An exposed phenylalanine, on a helix beside the edge of a β-sheet, marked the binding site on the target, a methyltransferase from Alphaproteobacteria. The binder was a nanobody, numbered here sequentially rather than by an antibody scheme. All structures and binding effects below are model predictions, not experimental findings.

Target sequence: MQGDCTALLRGVATASIDLVVTDPPYVCRYRDRSGRSVANDHQDDWIAPAFRELYRVLKPDTFCVSFYGWSHVEKFMRAWKEAGFTPVGHIVWPKNYASRRGYTAARHEQAFLLAKGRPPRPLVPFDDVQPWAYTGNMLHPTQKAVGVIRPLIEAFSAPGAVVLDPFLGSGTTGVAAIASGRRFVGMELDPEHFAVAERRITRAAEERKAA

Starting nanobody: QVQLVESGGGLVQAGGSLRLSCAVSGRISSINIVGWFRQAPGKEREFVAGIIWRRNSTYVADSAKGRFTISRDNAKNSVYLQMDSLKPEDTALYYCAAVPAGIILVDFSEDFFAYWGQGTQVTVSS

Predicted complex (target, then binder):
């Protein structure tokens, strides 16, 4: 299963991608509002190979923005550093409400900003606390909203840049890339998630052409 | 493992028509997009038309809009490029290419097409 994702990434040319923005599956079990488990994340041996390929396909002096599961941060950080990335920022999204299922009332999401090489520093630094937006989407309960992803794409790439998300899910990164005048490639192995993502991204591309 | 075989190229007079075929064989479930590219002598290879395998959605490059139509025959696992109102500048080697299943593209850069045919020559005489 994880080898298939790496196989797709191997088909992408070295140094061909301007930005990665991705929300990889967490190493923990999660149930959506309907009680369904988030599938197929029973192992963490996919992390290192995937990020090794992501490092390869990125151009020098570019970024990878990766969400992650905080309870497994050591696994993600090891994989990022072994691939060659330098963590250069950490971004937090406070939420308007909290999940009350754990020992804490979970009230934020987070991502690392990872550098390949030495990307130029922005003229205006990206604020590391950002507003959160909710989707309300019952089909994909972990889906990030376009309003969360689009500022990352705009801050860490130029118009016309090629954005990659190898863990595309329901397509939010693709919609955000298209809406912001970027090019996009996404990967999703689950056929149901793929169908949703393809419809959303195709619609976004059609809307851009009509505008 | 996917194989693409083009056919239907040839010599045609300006204003004429030609239909290219791309036979897709092997693990057909492993592709998402089939597209046509072309390369004129001394020029870079360029996108002509593409079709999303599952959705039957089509895209045609501006240079070919209104003249070229891409379609699919599920029974034969084939993709066709119907080329009408041909011009001498359409003279090129035409390639069929495919994007693996699991990959979504919006712009059809050749960089993301993993499978390529050998090409079929189209020559449009004035």
């Amino acid at each position: 299963m994880q080898g298939d994702c790496t196989a797709l990434l191997r088909g992408v040319a070295t140094a061909s991608i301007d930005l990665v923005v991705t929300d990889p599956p967490y190493v923990c079990r999660y149930r959506d509002r309907s009680g369904r488990s988030v599938a197929n994340d029973h192992q963490d041996d996919w992390i290192a190979p995937a990020f090794r390929e992501l490092y390869r396909v990125l151009k020098p002096d570019t970024f990878c923005v990766s969400f992650y599961g905080w309870s497994h941060v050591e696994k993600f950080m090891r994989a990022w550093k072994e691939a060659g990335f330098t963590p250069v920022g950490h971004i937090v999204w406070p939420k308007n409400y909290a999940s009350r299922r754990g020992y804490t009332a979970a009230r934020h999401e987070q991502a690392f900003l990872l550098a390949k090489g030495r990307p130029p520093r922005p003229l205006v630094p990206f604020d590391d606390v950002q507003p959160w937006a909710y989707t309300g989407n019952m089909l994909h309960p972990t889906q990030k909203a376009v309003g969360v992803i689009r500022p990352l794409i705009e801050a860490f790439s130029a118009p016309g840049a090629v954005v990659l998300d190898p863990f595309l899910g329901s397509g939010t990164t693709g919609v955000a890339a298209i809406a912001s005048g970027r090019r996009f490639v996404g990967m999703e192995l689950d056929p149901e998630h793929f169908a949703v993502a393809e419809r959303r991204i195709t619609r976004a591309a059609e809307e851009r052409k009509a505008a | 493992q996917v194989q693409l075989v083009e056919s239907g190229g040839g010599l045609v007079q300006a204003g004429g028509s030609l239909r290219l075929s791309c036979a897709v064989s092997g693990r057909i479930s492993s592709i998402n997009i089939v597209g046509w590219f072309r390369q004129a002598p001394g020029k870079e290879r360029e996108f002509v038309a593409g079709i999303i395998w599952r959705r039957n959605s089509t895209y045609v490059a501006d240079s070919a809009k209104g003249r070229f139509t891409i379609s699919r025959d599920n029974a034969k696992n084939s993709v066709y490029l119907q080329m009408d109102s041909l011009k001498p500048e359409d003279t090129a080697l035409y390639y069929c290419a495919a994007v693996p299943a699991g990959i979504i593209l919006v712009d059809f850069s050749e960089d993301f097409f993993a499978y390529w045919g050998q090409g079929t020559q189209v020559t449009v005489s004035s």

The binder's CDR3 loop lay along the sheet, its Gly102 and Ile104 making backbone hydrogen bonds with target Glu188 and Gly186. Each step added several mutations to the template, the best design so far.

The first step combined N32E and D111R. Asn32, in CDR1, had rested on target Phe194 and hydrogen-bonded to Glu198, while Asp111, in CDR3, grazed target Gly11. Modelling suggested essentially unchanged binding, and the template was retained. Glu32 still met the phenylalanine, and Arg111 bonded to the backbone of target Ser16. Like charges nearby, target Glu198 and Arg183, may have offset any gain.

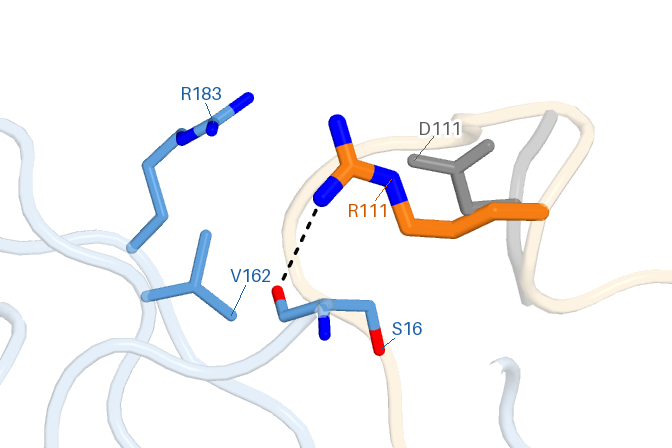
D111R beside target Ser16, Val162 and Arg183, with the old side chain gray, the new one orange and target residues blue. The close-ups each come from a single predicted structure, whose polar contacts are dashed; the text goes by what most predictions agree on, which may be fewer bonds.

Next came I52L, R55F and F112G. In CDR2, Ile52 had brushed target Glu198 and Thr202, and Arg55 lay against Glu198 and Arg199; in CDR3, Phe112 covered target Val12, Ile17 and Val185. As a variant of the template, this was predicted to be a far weaker binder and was discarded. No reliable pose emerged, but removing a ring from a hydrophobic patch was a plausible cost.

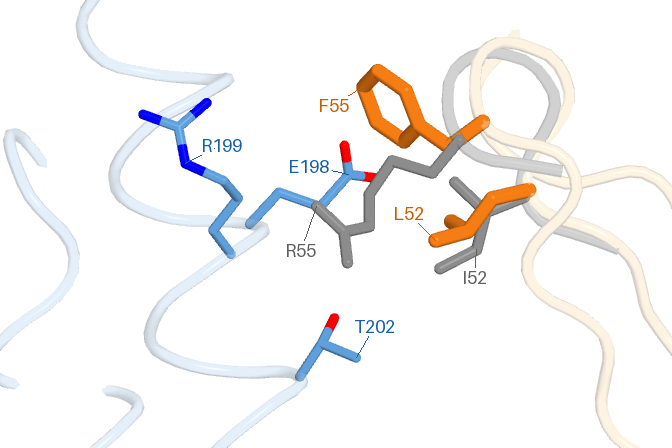
R55F and I52L, laid onto the template's pose, near target Glu198, Arg199 and Thr202.

R54E, I104F and D107I followed. Arg54, in CDR2, had no lasting contact, whereas Ile104 filled a pocket of target Leu168, Phe194, Ala197, Glu198 and Ile201, and Asp107 formed a salt bridge with target Arg183. Introducing these mutations gave a steep decline in predicted binding, and none was kept. The binder could not be placed with confidence; pocket crowding and the lost charge pair were both possible causes.

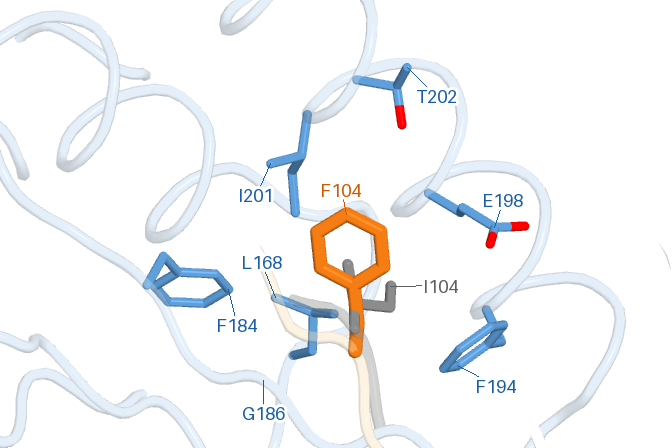
I104F among target Leu168, Phe184, Phe194 and Ile201.

N32W and F112M altered the binder's contacts with target Phe194 and Glu198 and with the patch around target Val185. In the model, the pair seemed highly unfavorable to binding and was dropped. The pose was again uncertain. Tryptophan may have been too bulky, or flexible methionine a poor substitute for a flat ring.

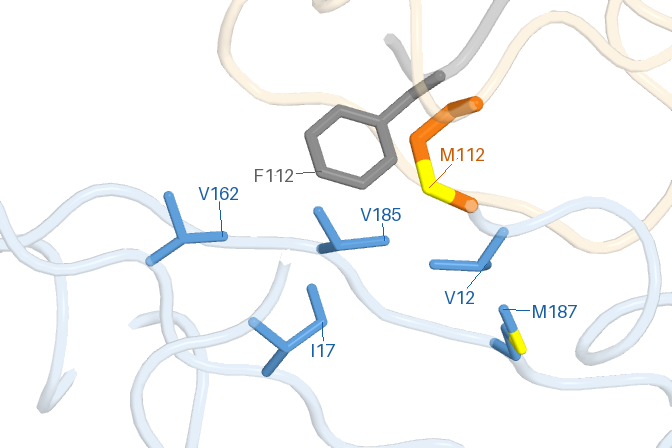
F112M near target Val12, Ile17, Val162 and Val185.

V106T and D111N changed CDR3 residues that had lain against target Ile178 and skimmed Gly11, respectively. For the binder in complex, this was computed to be an affinity-enhancing change, and the variant became the template. Thr106 kept the isoleucine contact and bonded to the backbone of target Phe184 through both its own backbone and its hydroxyl. Asn111 settled against target Ala13. Threonine probably suited the sheet edge by adding a polar group to a valine-like shape, although either mutation could have supplied the gain.

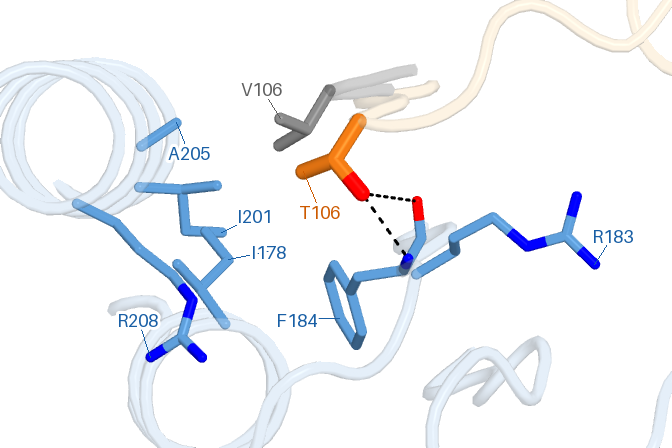
V106T beside target Ile178, Arg183 and Phe184.

The next step paired N32H with I103V. Asn32 had met target Phe194 and Glu198, and Ile103, in CDR3, spanned target Leu8 and Met187. With these mutations, the binder was predicted to bind much more tightly, and both were carried forward. His32 preserved the asparagine's contacts, while Val103 touched only target Leu8. Elsewhere, binder Asn111 gained a backbone bond with target Ala13 and contact with Ser16, and binder Phe112 reached target Val162. The histidine ring may have packed better, or the smaller valine let the loop settle.

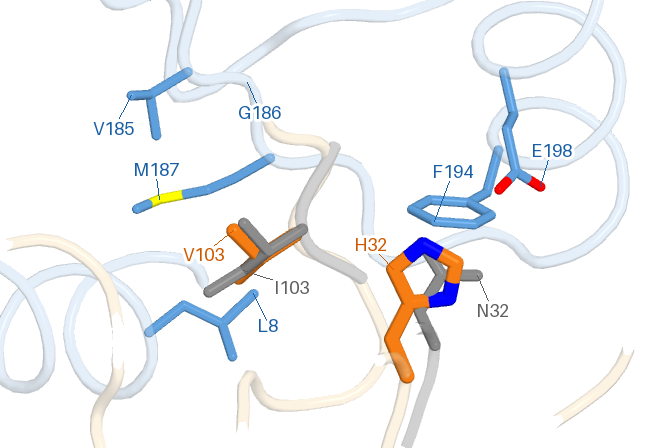
I103V and N32H with target Leu8, Met187, Phe194 and Glu198.

V99L, L105I and F112Y all fell in CDR3. Val99 had no regular partner, Leu105 lay on target Val185, and Phe112 covered target Val12, Ile17, Val162 and Val185. Modelling suggested better binding, so all three entered the template. Leu99 remained without steady contact, Ile105 stayed on target Val185, and Tyr112 retained target Val162 and Val185. These contacts did not explain the gain, though β-branched isoleucine generally favors an extended strand.

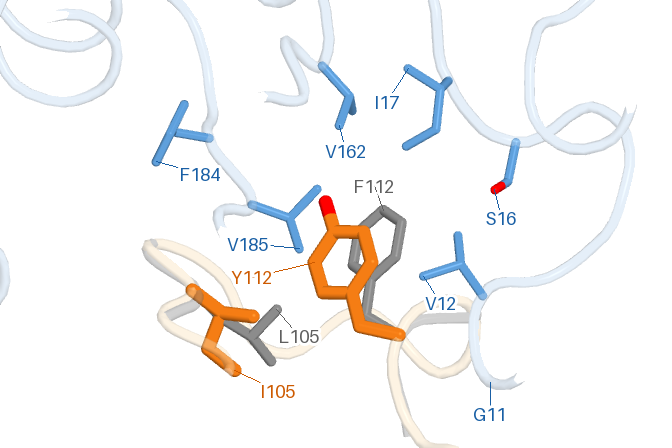
F112Y and L105I near target Val12, Val162, Phe184 and Val185.

G102S, V103T and I104W changed consecutive residues that had bonded to target Glu188, touched Leu8 and filled the Phe194 pocket, respectively. Compared with the template, the variant was a far weaker predicted binder and was set aside. The backbone bonds survived, but Thr103 shifted to target Met187, and Trp104 reached target Phe184 while losing Ala197. Binder His32 also left target Phe194, suggesting that the large indole displaced its neighbors.

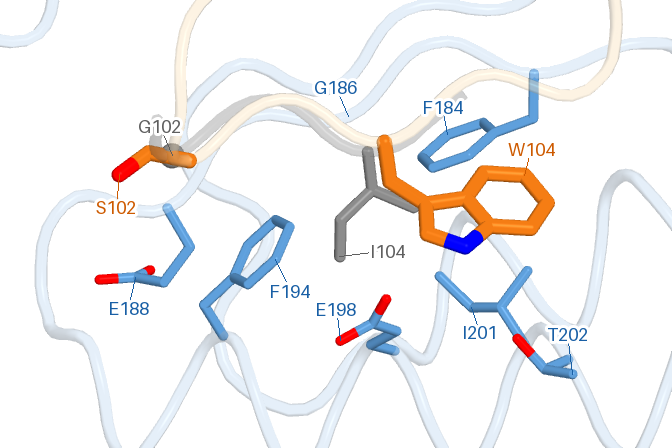
I104W and G102S with target Phe184, Gly186, Glu188 and Phe194.

I104W then appeared with I105F, replacing the pocket isoleucine and its neighbor on target Val185. Introducing the two rings produced a large decline in computed binding, and the template stood. Trp104 made the same contacts as before, while Phe105 only skimmed target Phe184 and Val185. Binder His32 again lost target Phe194, and binder Asp107 and Tyr112 also lost packing. The strand probably could not seat so much bulk.

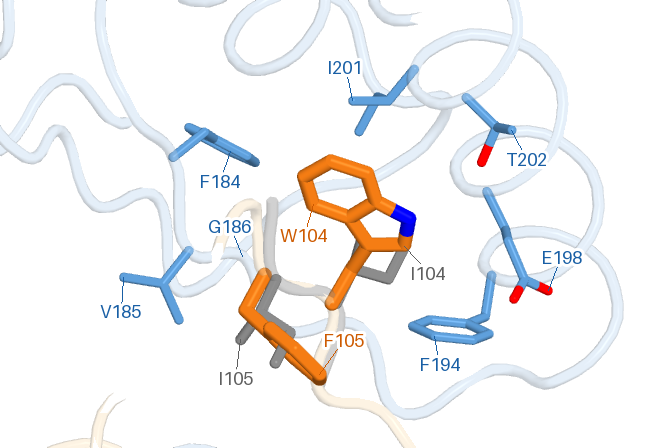
I104W and I105F beside target Phe184, Val185, Phe194 and Ile201.

I104T, T106G and Y112L shrank the side chains in the pocket, on target Ile178 and Phe184, and on target Val162 and Val185, respectively. Placed in the template, they seemed strongly unfavorable to predicted binding and were rejected. Thr104 lost target Ala197 and Ile201, Gly106 kept only its backbone bond, and Leu112 lost target Val162. New polar contacts, including a salt bridge from binder Asp62 to target Lys209, apparently could not repay the lost packing.

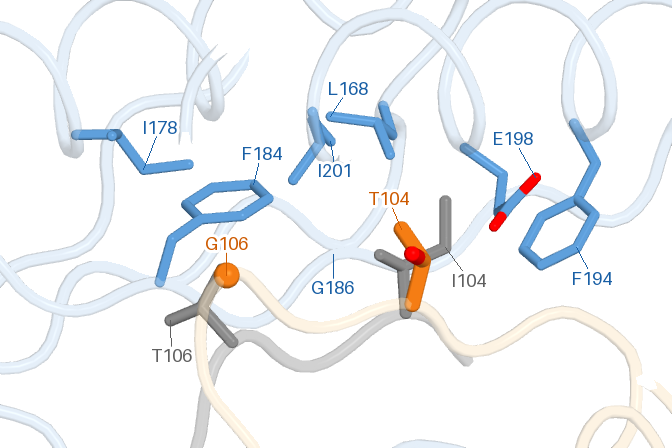
I104T and T106G among target Ile178, Phe184, Phe194 and Ile201.

V103I restored the original residue at target Leu8, while N111L replaced the asparagine on target Ala13 and Ser16. In the modelled complex, this change sharply reduced affinity and was not adopted. Ile103 regained target Met187, and Leu111 kept the asparagine's contacts. However, binder Pro100, Thr106 and Tyr112 lost packing on target Leu8, Phe184 and Val162, respectively, hinting at a poorer fit along the whole loop.

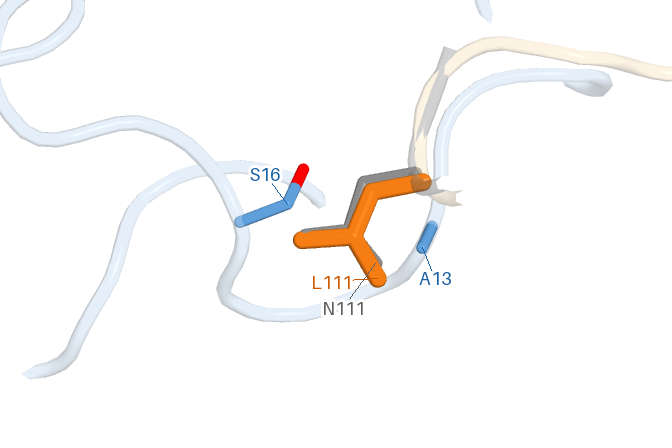
N111L beside target Ala13 and Ser16.

Another step combined H32R, I52L and I104L. His32 had rested on target Phe194, Ile52 now lacked a steady contact, and Ile104 occupied the pocket. The resulting binder was expected to bind much like the template, which stayed in place. Arg32 kept target Phe194 and formed a salt bridge with Glu198; Leu104 kept the pocket contacts and added target Leu168 and Phe184. The pocket apparently accepted an aliphatic residue of equal size, but extra contacts brought no clear advantage.

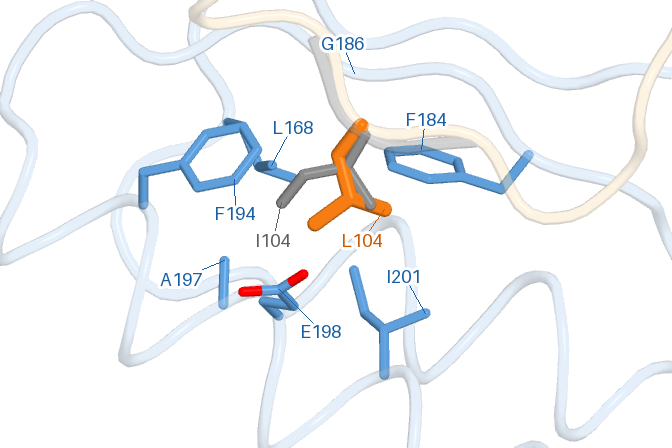
I104L among target Leu168, Phe184, Phe194, Ala197 and Ile201.

I105P and N111W replaced the residues on target Val185 and on target Ala13 and Ser16. Modelling suggested much poorer binding, and neither was retained. Pro105 made only glancing contact, Trp111 lost target Ala13, and binder Tyr112 and Ala114 lost target Val162 and Gly11. Proline's constrained backbone may have distorted the strand, and tryptophan may have lifted the loop.

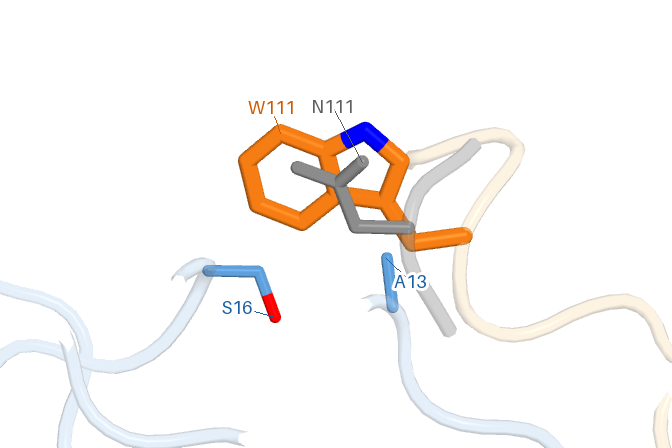
N111W near target Ala13 and Ser16.

H32Q, D107A and N111T altered the partners of target Phe194, Arg183 and Ala13, respectively. This variant was predicted to be a far weaker binder than the template and went no further. Gln32 had no stable contact, and Ala107 touched target Arg183 without pairing its charge, although Thr111 preserved the asparagine's contacts. Binder Arg55 also lost the salt bridge it made with target Glu198 in the template. The missing charge pairs probably contributed.

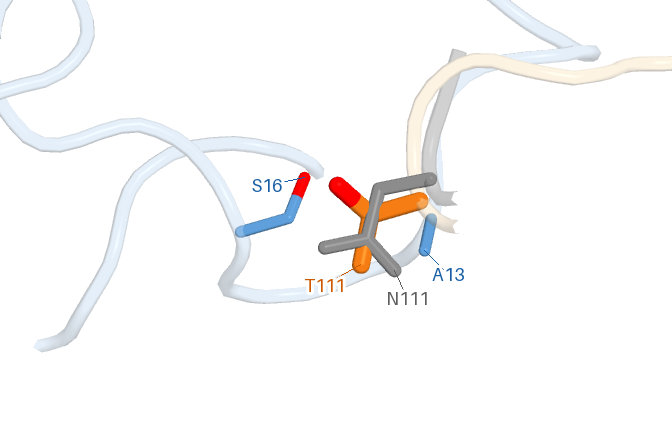
N111T with target Ala13 and Ser16.

R55N and Y112N put asparagines in place of that arginine and of the tyrosine on target Val162 and Val185. Introducing them brought a large fall in predicted binding, so both were dropped. Asn55 no longer held the target, and Asn112 reached only target Val185. A short, neutral amide could probably replace neither a long cation nor a broad ring.

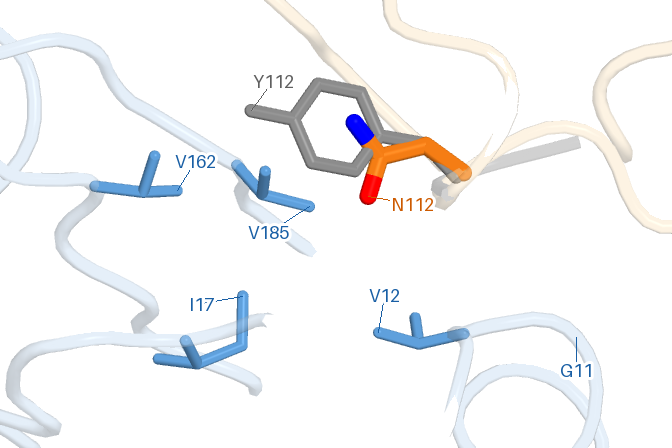
Y112N near target Val12, Ile17, Val162 and Val185.

T106M and D107Y changed the residues bonded to target Phe184 and Arg183. In the model they appeared very unfavorable to binding, leaving the template unchanged. Met106 touched target Ile178 and Ile201 but lacked the hydroxyl bond. Tyr107 met target Val162 and hydrogen-bonded to Arg183 in place of the salt bridge. The added packing seemingly did not compensate for well-matched polar interactions.

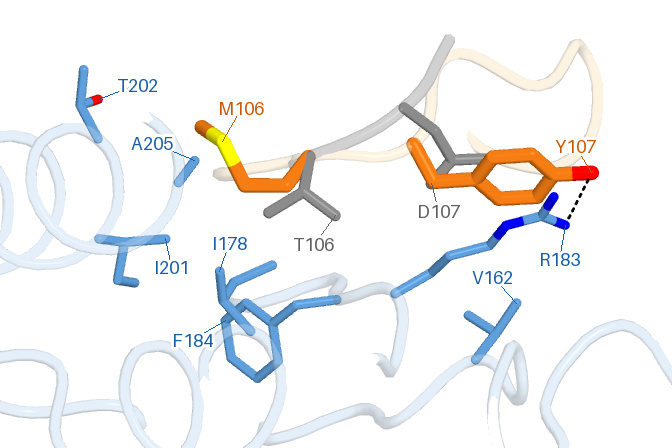
T106M and D107Y beside target Val162, Ile178, Arg183 and Phe184.

G102D, I104V and D107Y affected the glycine bonded to target Glu188, the pocket residue and the partner of target Arg183. For the complex, the computed result was a large loss of affinity, and the variant was discarded. Asp102 contacted target Leu8 and Leu189, while binder Pro100 and Val103 lost Leu8. Val104 exchanged target Ala197 for Leu168, and Tyr107 made no salt bridge. Loop displacement and the lost charge pair were plausible causes.

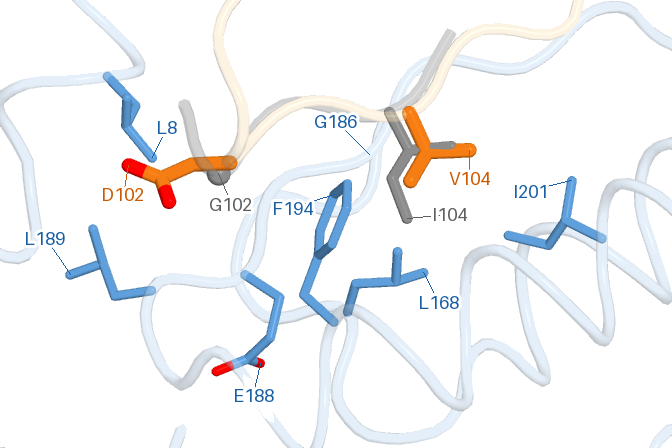
I104V and G102D with target Leu8, Leu168, Glu188, Leu189 and Phe194.

The best design overall thus carried N32H, V99L, I103V, L105I, V106T, D111N and F112Y. It was predicted to bind far better than the starting nanobody, with a confidently modelled interface.

Final sequence: QVQLVESGGGLVQAGGSLRLSCAVSGRISSIHIVGWFRQAPGKEREFVAGIIWRRNSTYVADSAKGRFTISRDNAKNSVYLQMDSLKPEDTALYYCAALPAGVIITDFSENYFAYWGQGTQVTVSS

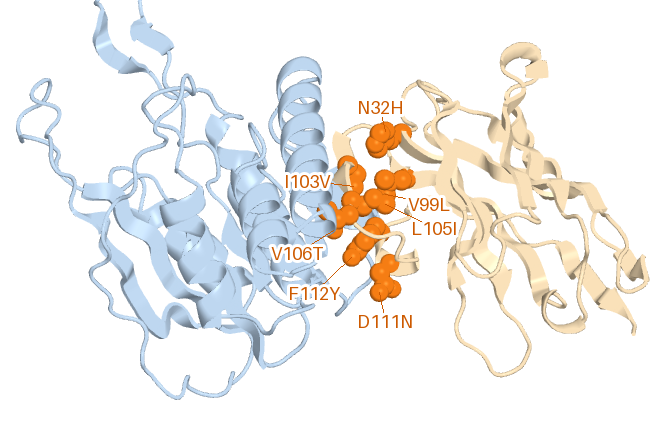
The final complex, with the target pale blue, the binder pale orange and side chains that differ from the start as orange spheres.

Because no mutation was tested alone, the preferences at each position remained inferences. The predictions favored a CDR3 strand paired with target Glu188, Gly186 and Phe184 through binder positions 102, 104 and 106. Along it, they favored glycine at 102, valine at 103, isoleucine or leucine in the pocket at 104, isoleucine at 105 and threonine's hydroxyl at 106. Around this core, they favored salt bridges from binder Asp107 and Arg55 to target Arg183 and Glu198, histidine or perhaps arginine at 32 against target Phe194, asparagine at 111 beside target Ala13, and an aromatic ring at 112 over target Val162 and Val185. They disfavored designs with aromatic or undersized residues at 104, phenylalanine or proline at 105, no ring at 112, or either salt bridge removed.